# Side-chain replacements in a minibinder for a DUF6194 protein

The target is a DUF6194 domain-containing protein from Micromonospora.

Target sequence: MPGFDETSQLDRPGVFRLNLDLGRAEFERLFRFPPKDFEEHRDEFDFARLDTVVPHPGYALYGFGSIVMPGPQMLPEIDRLLAIAHARAVDRHERASHQAADQQC

Starting binder: MEEEEEDYIEVDLPSKDGERVTITLDKKEKKITIIFDSIFLEANLPDPPEGYKILKEIVEKIFKRFFDKYKEEVELVLKLIEE

Predicted structure:
């Protein structure tokens, strides 16, 4: 079973990982450094640890966080983080669609 | 044989923001992925299914935020995962 991400040990039976675009602000709020500094802090994290929000080991530079096997107590936090990721996607799409028209406002 | 692709399912769904989401299910390897610009989910499906409960809730939360109108499709995909 090839692990496209061995760092999080996703080959374990029944393991799943949720990865989310947190954006710079939420990434920095959670981890206390901006995404661009991730490599300086990589060794501070256990990316195979369960039920813990960590920077995504491969996509942290883009502001992604990662959660392996979140437990039920994490669900409210996941709902909050999903809202952030979704709002970023919507905002990005709407700004691209409206910038040509909205520059007149 | 190309007809053997029923063990691998790929579904493209539009999101509320016009982005596409791709859901893949590999029944032989028991893996599901849900991928779009801001979120991706990677799962080895459990046996027994304690992880299924949380996984299902997360999938439902994702679809509620991105695809309110696809609740039935989410439930169908999760049923296929459970066999």
């Amino acid at each position: 079973m090839p692990g496209f991400d061995e760092t999080s040990q996703l080959d374990r039976p029944g393991v799943f990982r949720l990865n989310l675009d947190l954006g710079r602000a939420e990434f920095e709020r959670l981890f206390r450094f901006p995404p661009k500094d991730f490599e300086e802090h990589r060794d501070e994290f256990d990316f195979a640890r369960l039920d813990t929000v960590v920077p995504h080991p491969g996509y942290a530079l883009y502001g992604f966080g990662s959660i392996v096997m979140p437990g039920p107590q994490m669900l409210p936090e996941i709902d909050r983080l999903l809202a952030i990721a979704h709002a970023r996607a919507v905002d990005r799409h709407e700004r691209a669609s409206h910038q040509a028209a909205d520059q007149q406002c | 044989m190309e007809e053997e692709e029923e063990d691998y399912i790929e579904v493209d769904l539009p999101s509320k923001d016009g982005e596409r989401v791709t859901i893949t299910l590999d029944k032989k390897e028991k893996k599901i992925t849900i991928i779009f610009d801001s979120i991706f989910l990677e799962a080895n499906l459990p046996d027994p299914p304690e992880g299924y409960k949380i996984l299902k809730e997360i999938v439902e939360k994702i679809f509620k935020r991105f695809f309110d109108k696809y609740k039935e499709e989410v439930e169908l995909v999760l049923k296929l995962i459970e066999e």

All structures and binding effects described here come from computation rather than experiment.

## Step 1: Leu41Val

What does a shorter, β-branched side chain do in the binder's fourth strand?

Prediction: Leu41Val is predicted to destabilize the complex severely. Leu41 rests against target Phe16 and Leu18, whereas the variant cannot be placed reliably. Valine may fit this hydrophobic patch poorly. The starting design remains the parent, the design on which the next step builds.

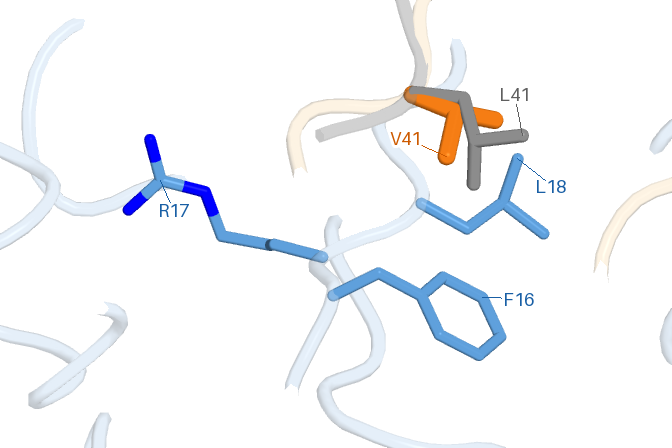
Leu41Val, with the old side chain gray, the new one orange, and target Phe16, Arg17 and Leu18 blue. Dashes in these pictures mark polar contacts in a single prediction; only those that persist from model to model count as bonds in the text.

## Step 2: Phe40Leu/Lys61Val/Arg65Tyr

What if that strand loses a ring and the first helix loses two charges?

Prediction: The combination is predicted to be neutral, and the parent stays. Leu40 keeps the backbone hydrogen bonds to target Asn19 but loses the ring's contacts with His56, Tyr59 and Phe64. Val61 gives up a salt bridge to target Asp79, which binder Lys64 and Tyr65 now engage, perhaps in compensation.

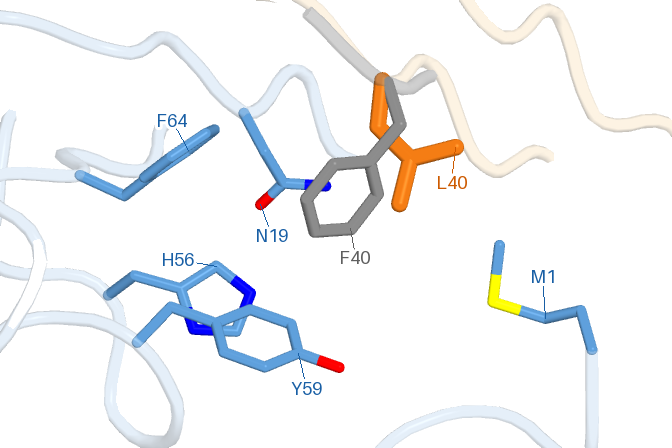
Phe40Leu beside target Asn19, His56, Tyr59 and Phe64.

## Step 3: Ile39Gln/Lys61Gln/Phe66Leu

How do two glutamines and a leucine fare across strand and helix?

Prediction: Predicted binding is weaker, so none is kept. In the parent, Ile39 meets target Leu82, Lys61 pairs with target Asp79, and Phe66 touches target His86. The variant's placement is uncertain, so lost packing and charge pairing are only possible causes.

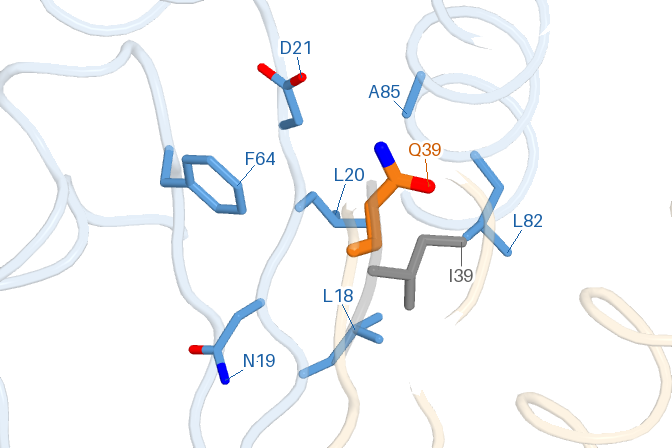
Ile39Gln near target Leu20, Leu82 and Ala85.

## Step 4: Ile54Val

Does trimming one carbon from this helix residue matter?

Prediction: Ile54Val leaves predicted binding about the same and is not retained. Valine preserves contact with target Gly71, Pro72 and Leu75 and adds Pro70, suggesting that either side chain covers this surface.

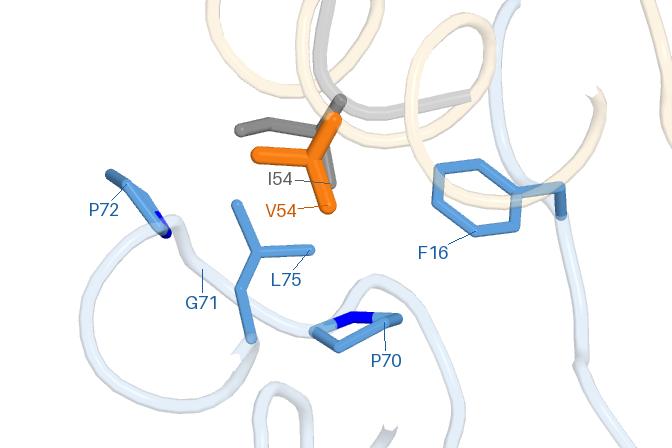
Ile54Val with target Pro70, Gly71, Pro72 and Leu75.

## Step 5: Phe66Trp

What comes of a larger aromatic group on the helix?

Prediction: The predicted effect is negligible, and Phe66 stays. Tryptophan still meets target His86 and also reaches Ala85, while binder Pro46 loses contact with target Gly14. The extra ring surface seems to bring no net gain.

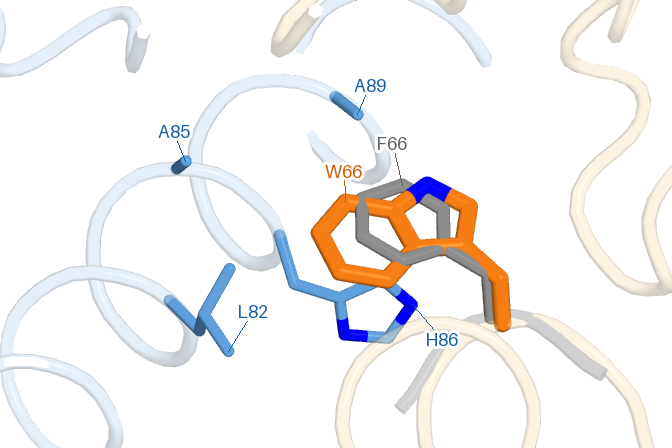
Phe66Trp beside target Ala85 and His86.

## Step 6: Leu41Gly/Leu55Glu/Ile62Tyr

What happens when three aliphatic residues in strand and helix change character?

Prediction: The variant is far less likely to bind, by the model, and is dropped. The original side chains cover target Phe16, Leu18 and Leu82. No dependable arrangement emerges for the variant, but removing a side chain and adding charge and bulk plausibly spoils this nonpolar fit.

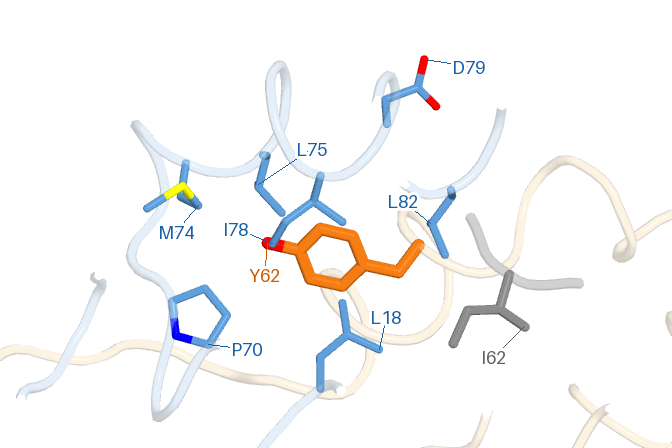
Ile62Tyr, overlaid on the parent's pose, near target Leu18, Ile78 and Leu82.

## Step 7: Asp37Glu/Glu42Gln/Leu45Phe

How does the binder respond to replacements in and around its fourth strand?

Prediction: The predicted effect is strongly negative, leaving the parent unchanged. Binder Glu42 forms a salt bridge with target Arg17, while loop residues Asp37 and Leu45 have little or no target contact. Glutamine cannot supply that charge, a possible explanation, although the variant's position is unresolved and no replacement is tested alone.

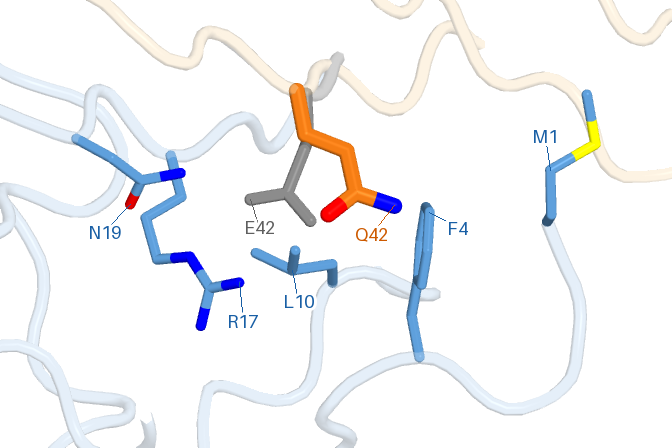
Glu42Gln among target Phe4, Leu10, Arg17 and Asn19.

## Step 8: Pro46Lys

What does lysine do in the loop after the fourth strand?

Prediction: Pro46Lys is predicted to stabilize the complex, and this variant becomes the parent. Proline simply rests against target Gly14; lysine forms a backbone hydrogen bond with it and lies against Pro13. Binder Asn44 gains hydrogen bonds to the backbone of target Asp11 and Gly14, though binder Leu41 eases away from target Leu18. Unlike proline, lysine has a backbone NH and freer geometry, so the gain probably reflects extended backbone pairing more than charge.

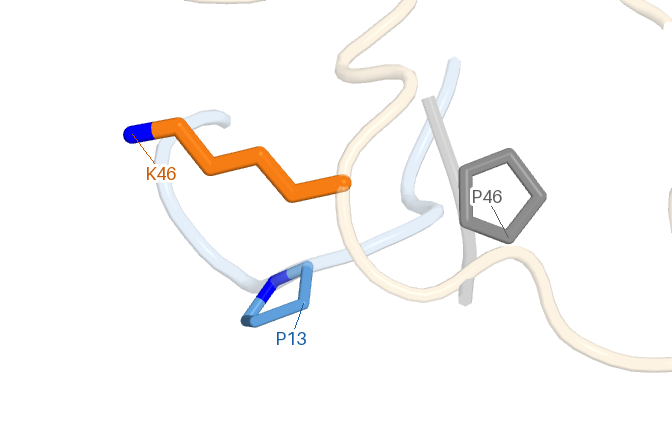
Pro46Lys beside target Pro13, with the old binder overlaid on the new pose.

## Step 9: Asp37Glu/Phe40Thr/Pro48Ser

What follows from a strand threonine combined with two loop replacements?

Prediction: This set is predicted to be deleterious and is discarded. Thr40 hydrogen-bonds to target Asn19 but lacks the ring's packing against Pro2, His56 and Phe64. Glu37 gains a salt bridge to target Arg92, apparently too little to compensate, and Ser48 makes no lasting contact.

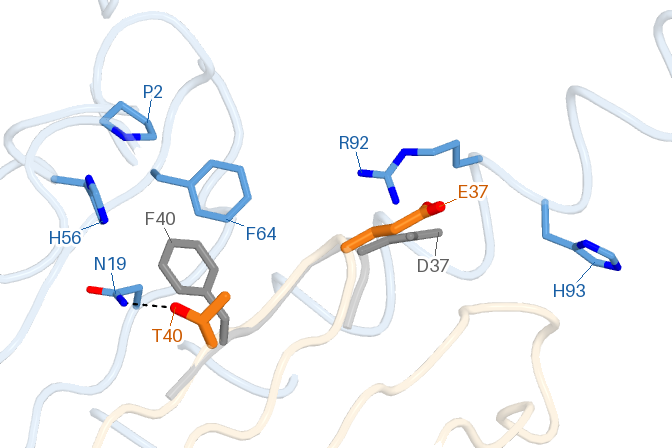
Phe40Thr and Asp37Glu with target Asn19, His56, Phe64 and Arg92.

## Step 10: Lys16Arg/Glu19Pro/Phe66Leu

What if a loop, the second strand and the helix change together?

Prediction: Predicted binding weakens, so the parent stands. Binder positions 16 and 19 only graze the target before and after, and Leu66 still meets target His86. Packing against target Pro2 and Phe4 disappears while contacts form elsewhere. Proline may strain the strand, but the contacts give no clear explanation.

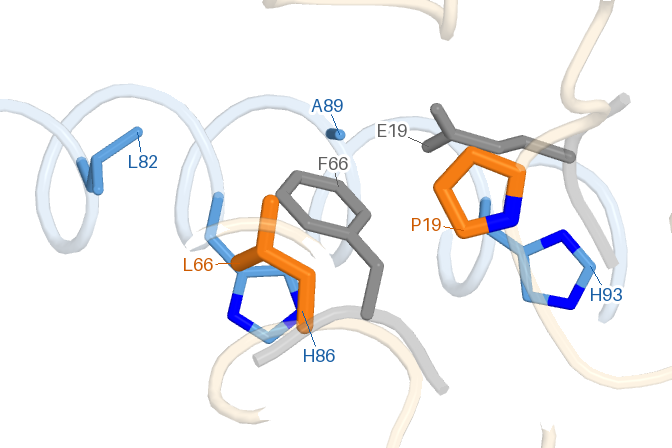
Phe66Leu and Glu19Pro near target His86, Ala89 and His93.

## Step 11: Leu41Ala

How does a lone methyl group serve at this strand position?

Prediction: Leu41Ala makes the design less likely to bind, by the model, and leucine is retained. In this parent Leu41 only brushes target Phe16 and Leu18. Alanine loses even that touch on Phe16, and binder Lys31 loses its salt bridge to target Asp11. Leucine's bulk may help seat the strand.

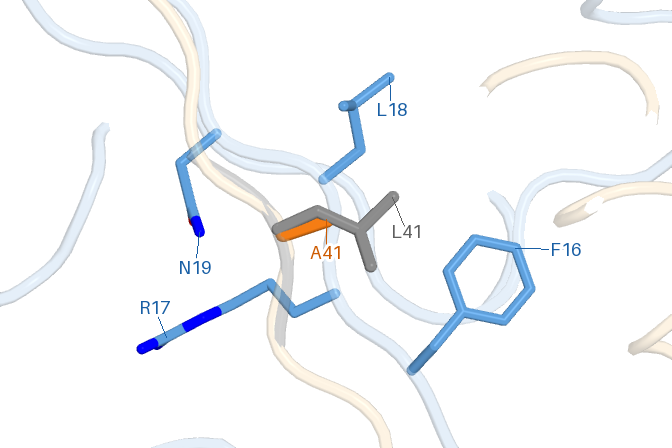
Leu41Ala facing target Phe16, Arg17, Leu18 and Asn19.

## Step 12: Leu55Phe

Does an aromatic ring at this helix position change anything?

Prediction: Leu55Phe is predicted to be neutral and is not carried forward. Both side chains lie against target Phe16, with small contact shifts elsewhere, so the site appears to accept either hydrophobic shape.

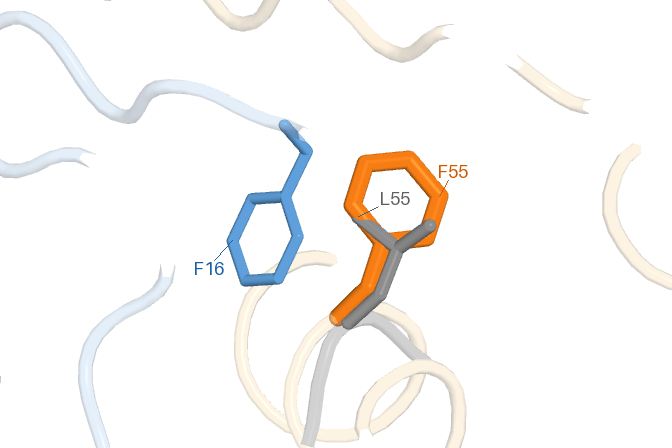
Leu55Phe beside target Phe16.

## Step 13: Lys31Arg/Asp37Glu/Arg65Ser

What results from two charge-preserving replacements and a serine in the helix?

Prediction: The predicted effect is negative, and the parent is kept. On the third strand, Arg31 lacks lysine's salt bridge to target Asp11. Ser65 loses arginine's packing along target Leu82, Ala83 and His86. Either loss could outweigh the new hydrogen bond from Glu37 to target His93.

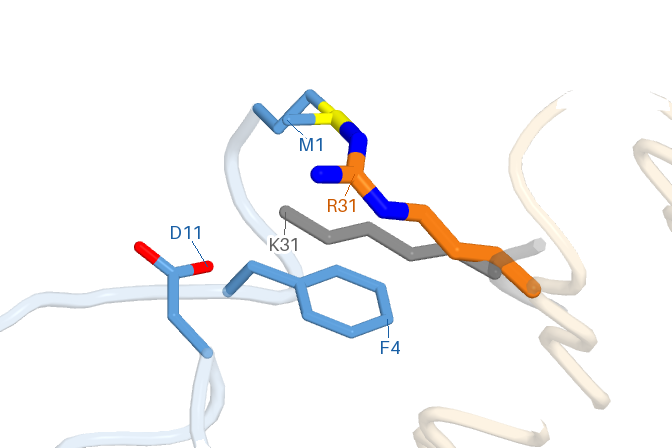
Lys31Arg with target Met1, Phe4 and Asp11.

## Step 14: Asp37Thr/Phe40Asn/Leu41Arg

What if the fourth strand turns more polar and the preceding loop loses a charge?

Prediction: Predicted binding is much weaker, and the variant is set aside. It has no trustworthy placement. Asn40 probably cannot replace the ring against target His56 and Phe64, and Arg41 would bring charge toward target Phe16 and Leu18.

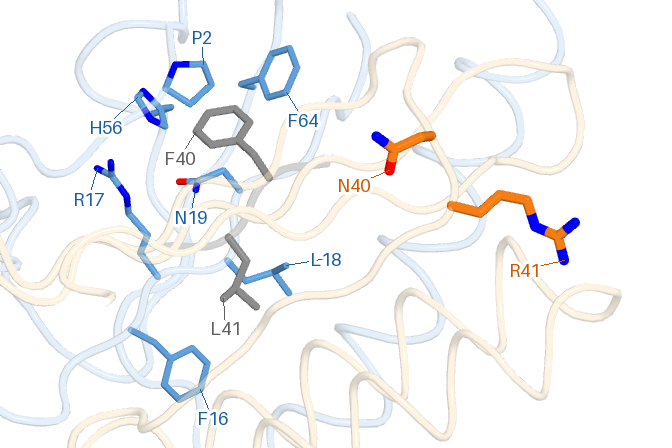
Phe40Asn and Leu41Arg, overlaid on the parent's pose, near target Phe16, Leu18, His56 and Phe64.

## Step 15: Lys31Leu/Leu41Asp/Ala43Arg

How does redistributing charge across the third and fourth strands play out?

Prediction: These replacements are predicted to be highly deleterious, and none is adopted. Parent Lys31 pairs with target Asp11, and Ala43 sits against target Phe16. The variant's geometry is unclear, but losing that pair and putting charges beside a nonpolar patch are likely costs.

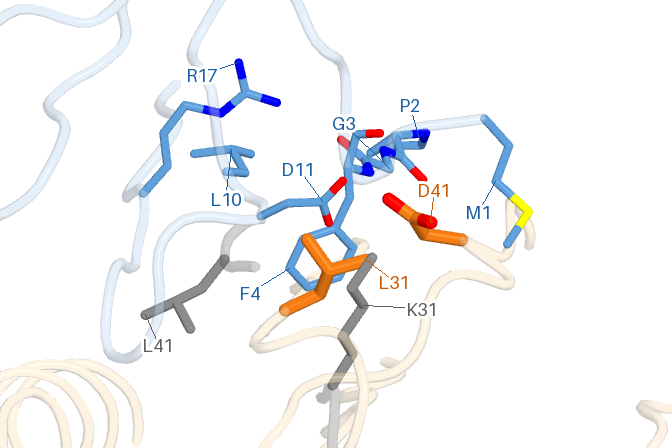
Leu41Asp and Lys31Leu, overlaid on the parent's pose, near target Phe4, Asp11 and Arg17.

## Step 16: Pro14Thr/Ser38Thr/Ile54Thr

What do threonines do in the first strand, a loop and the helix?

Prediction: The trio is predicted to be beneficial and is kept. Thr38 preserves serine's hydrogen bonds to target Asp21 and Ala85 and adds packing against Asp21 and Arg88, plausibly through its methyl group. Thr14, like proline, has no persistent target contact, and Thr54 only skims target Pro72 and Leu75, where isoleucine packed. Binder Leu41 settles back against target Phe16 and Leu18. No single replacement can be credited.

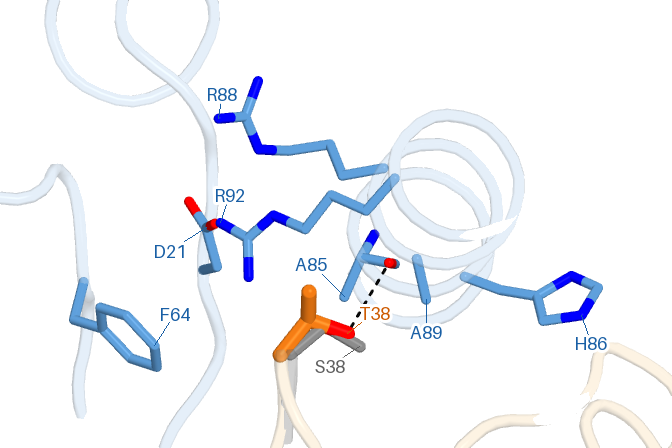
Ser38Thr among target Asp21, Ala85, Arg88 and Ala89.

## The final design: Pro14Thr/Ser38Thr/Pro46Lys/Ile54Thr

The best design combines steps 8 and 16. Its interface is modelled with confidence, and its predicted binding is far stronger than the starting binder's.

Final binder: MEEEEEDYIEVDLTSKDGERVTITLDKKEKKITIIFDTIFLEANLKDPPEGYKTLKEIVEKIFKRFFDKYKEEVELVLKLIEE

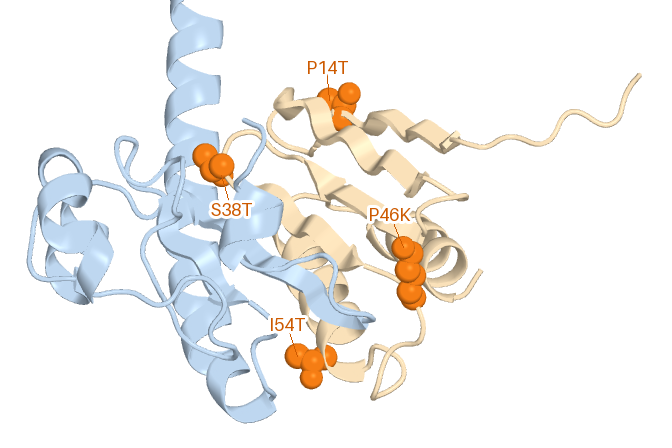
The final complex, with the target pale blue, the binder pale orange and the replaced side chains as orange spheres.

## What this target wants

The predictions favor a binder strand whose backbone pairs with the target from Gly14 to Asp21. At its ends, they favor a residue with a backbone NH at binder position 46 and a small hydroxyl-bearing one at 38. Between these, the preferred design places Leu41 and Ala43 against target Phe16, Glu42 opposite target Arg17, and a sizeable hydrophobic residue at 40.

On the binder's helix, nonpolar residues at 55, 58 and 62 cover target Phe16, Leu75 and Leu82, while a long side chain at 65 reaches target His86. Binder positions 54, 55 and 66 tolerate some variation.

The predictions disfavor shrinking Leu41, and also combinations that put charge at binder positions 41 or 43, make 39 or 40 polar, neutralize Glu42 or cut Arg65 down to serine.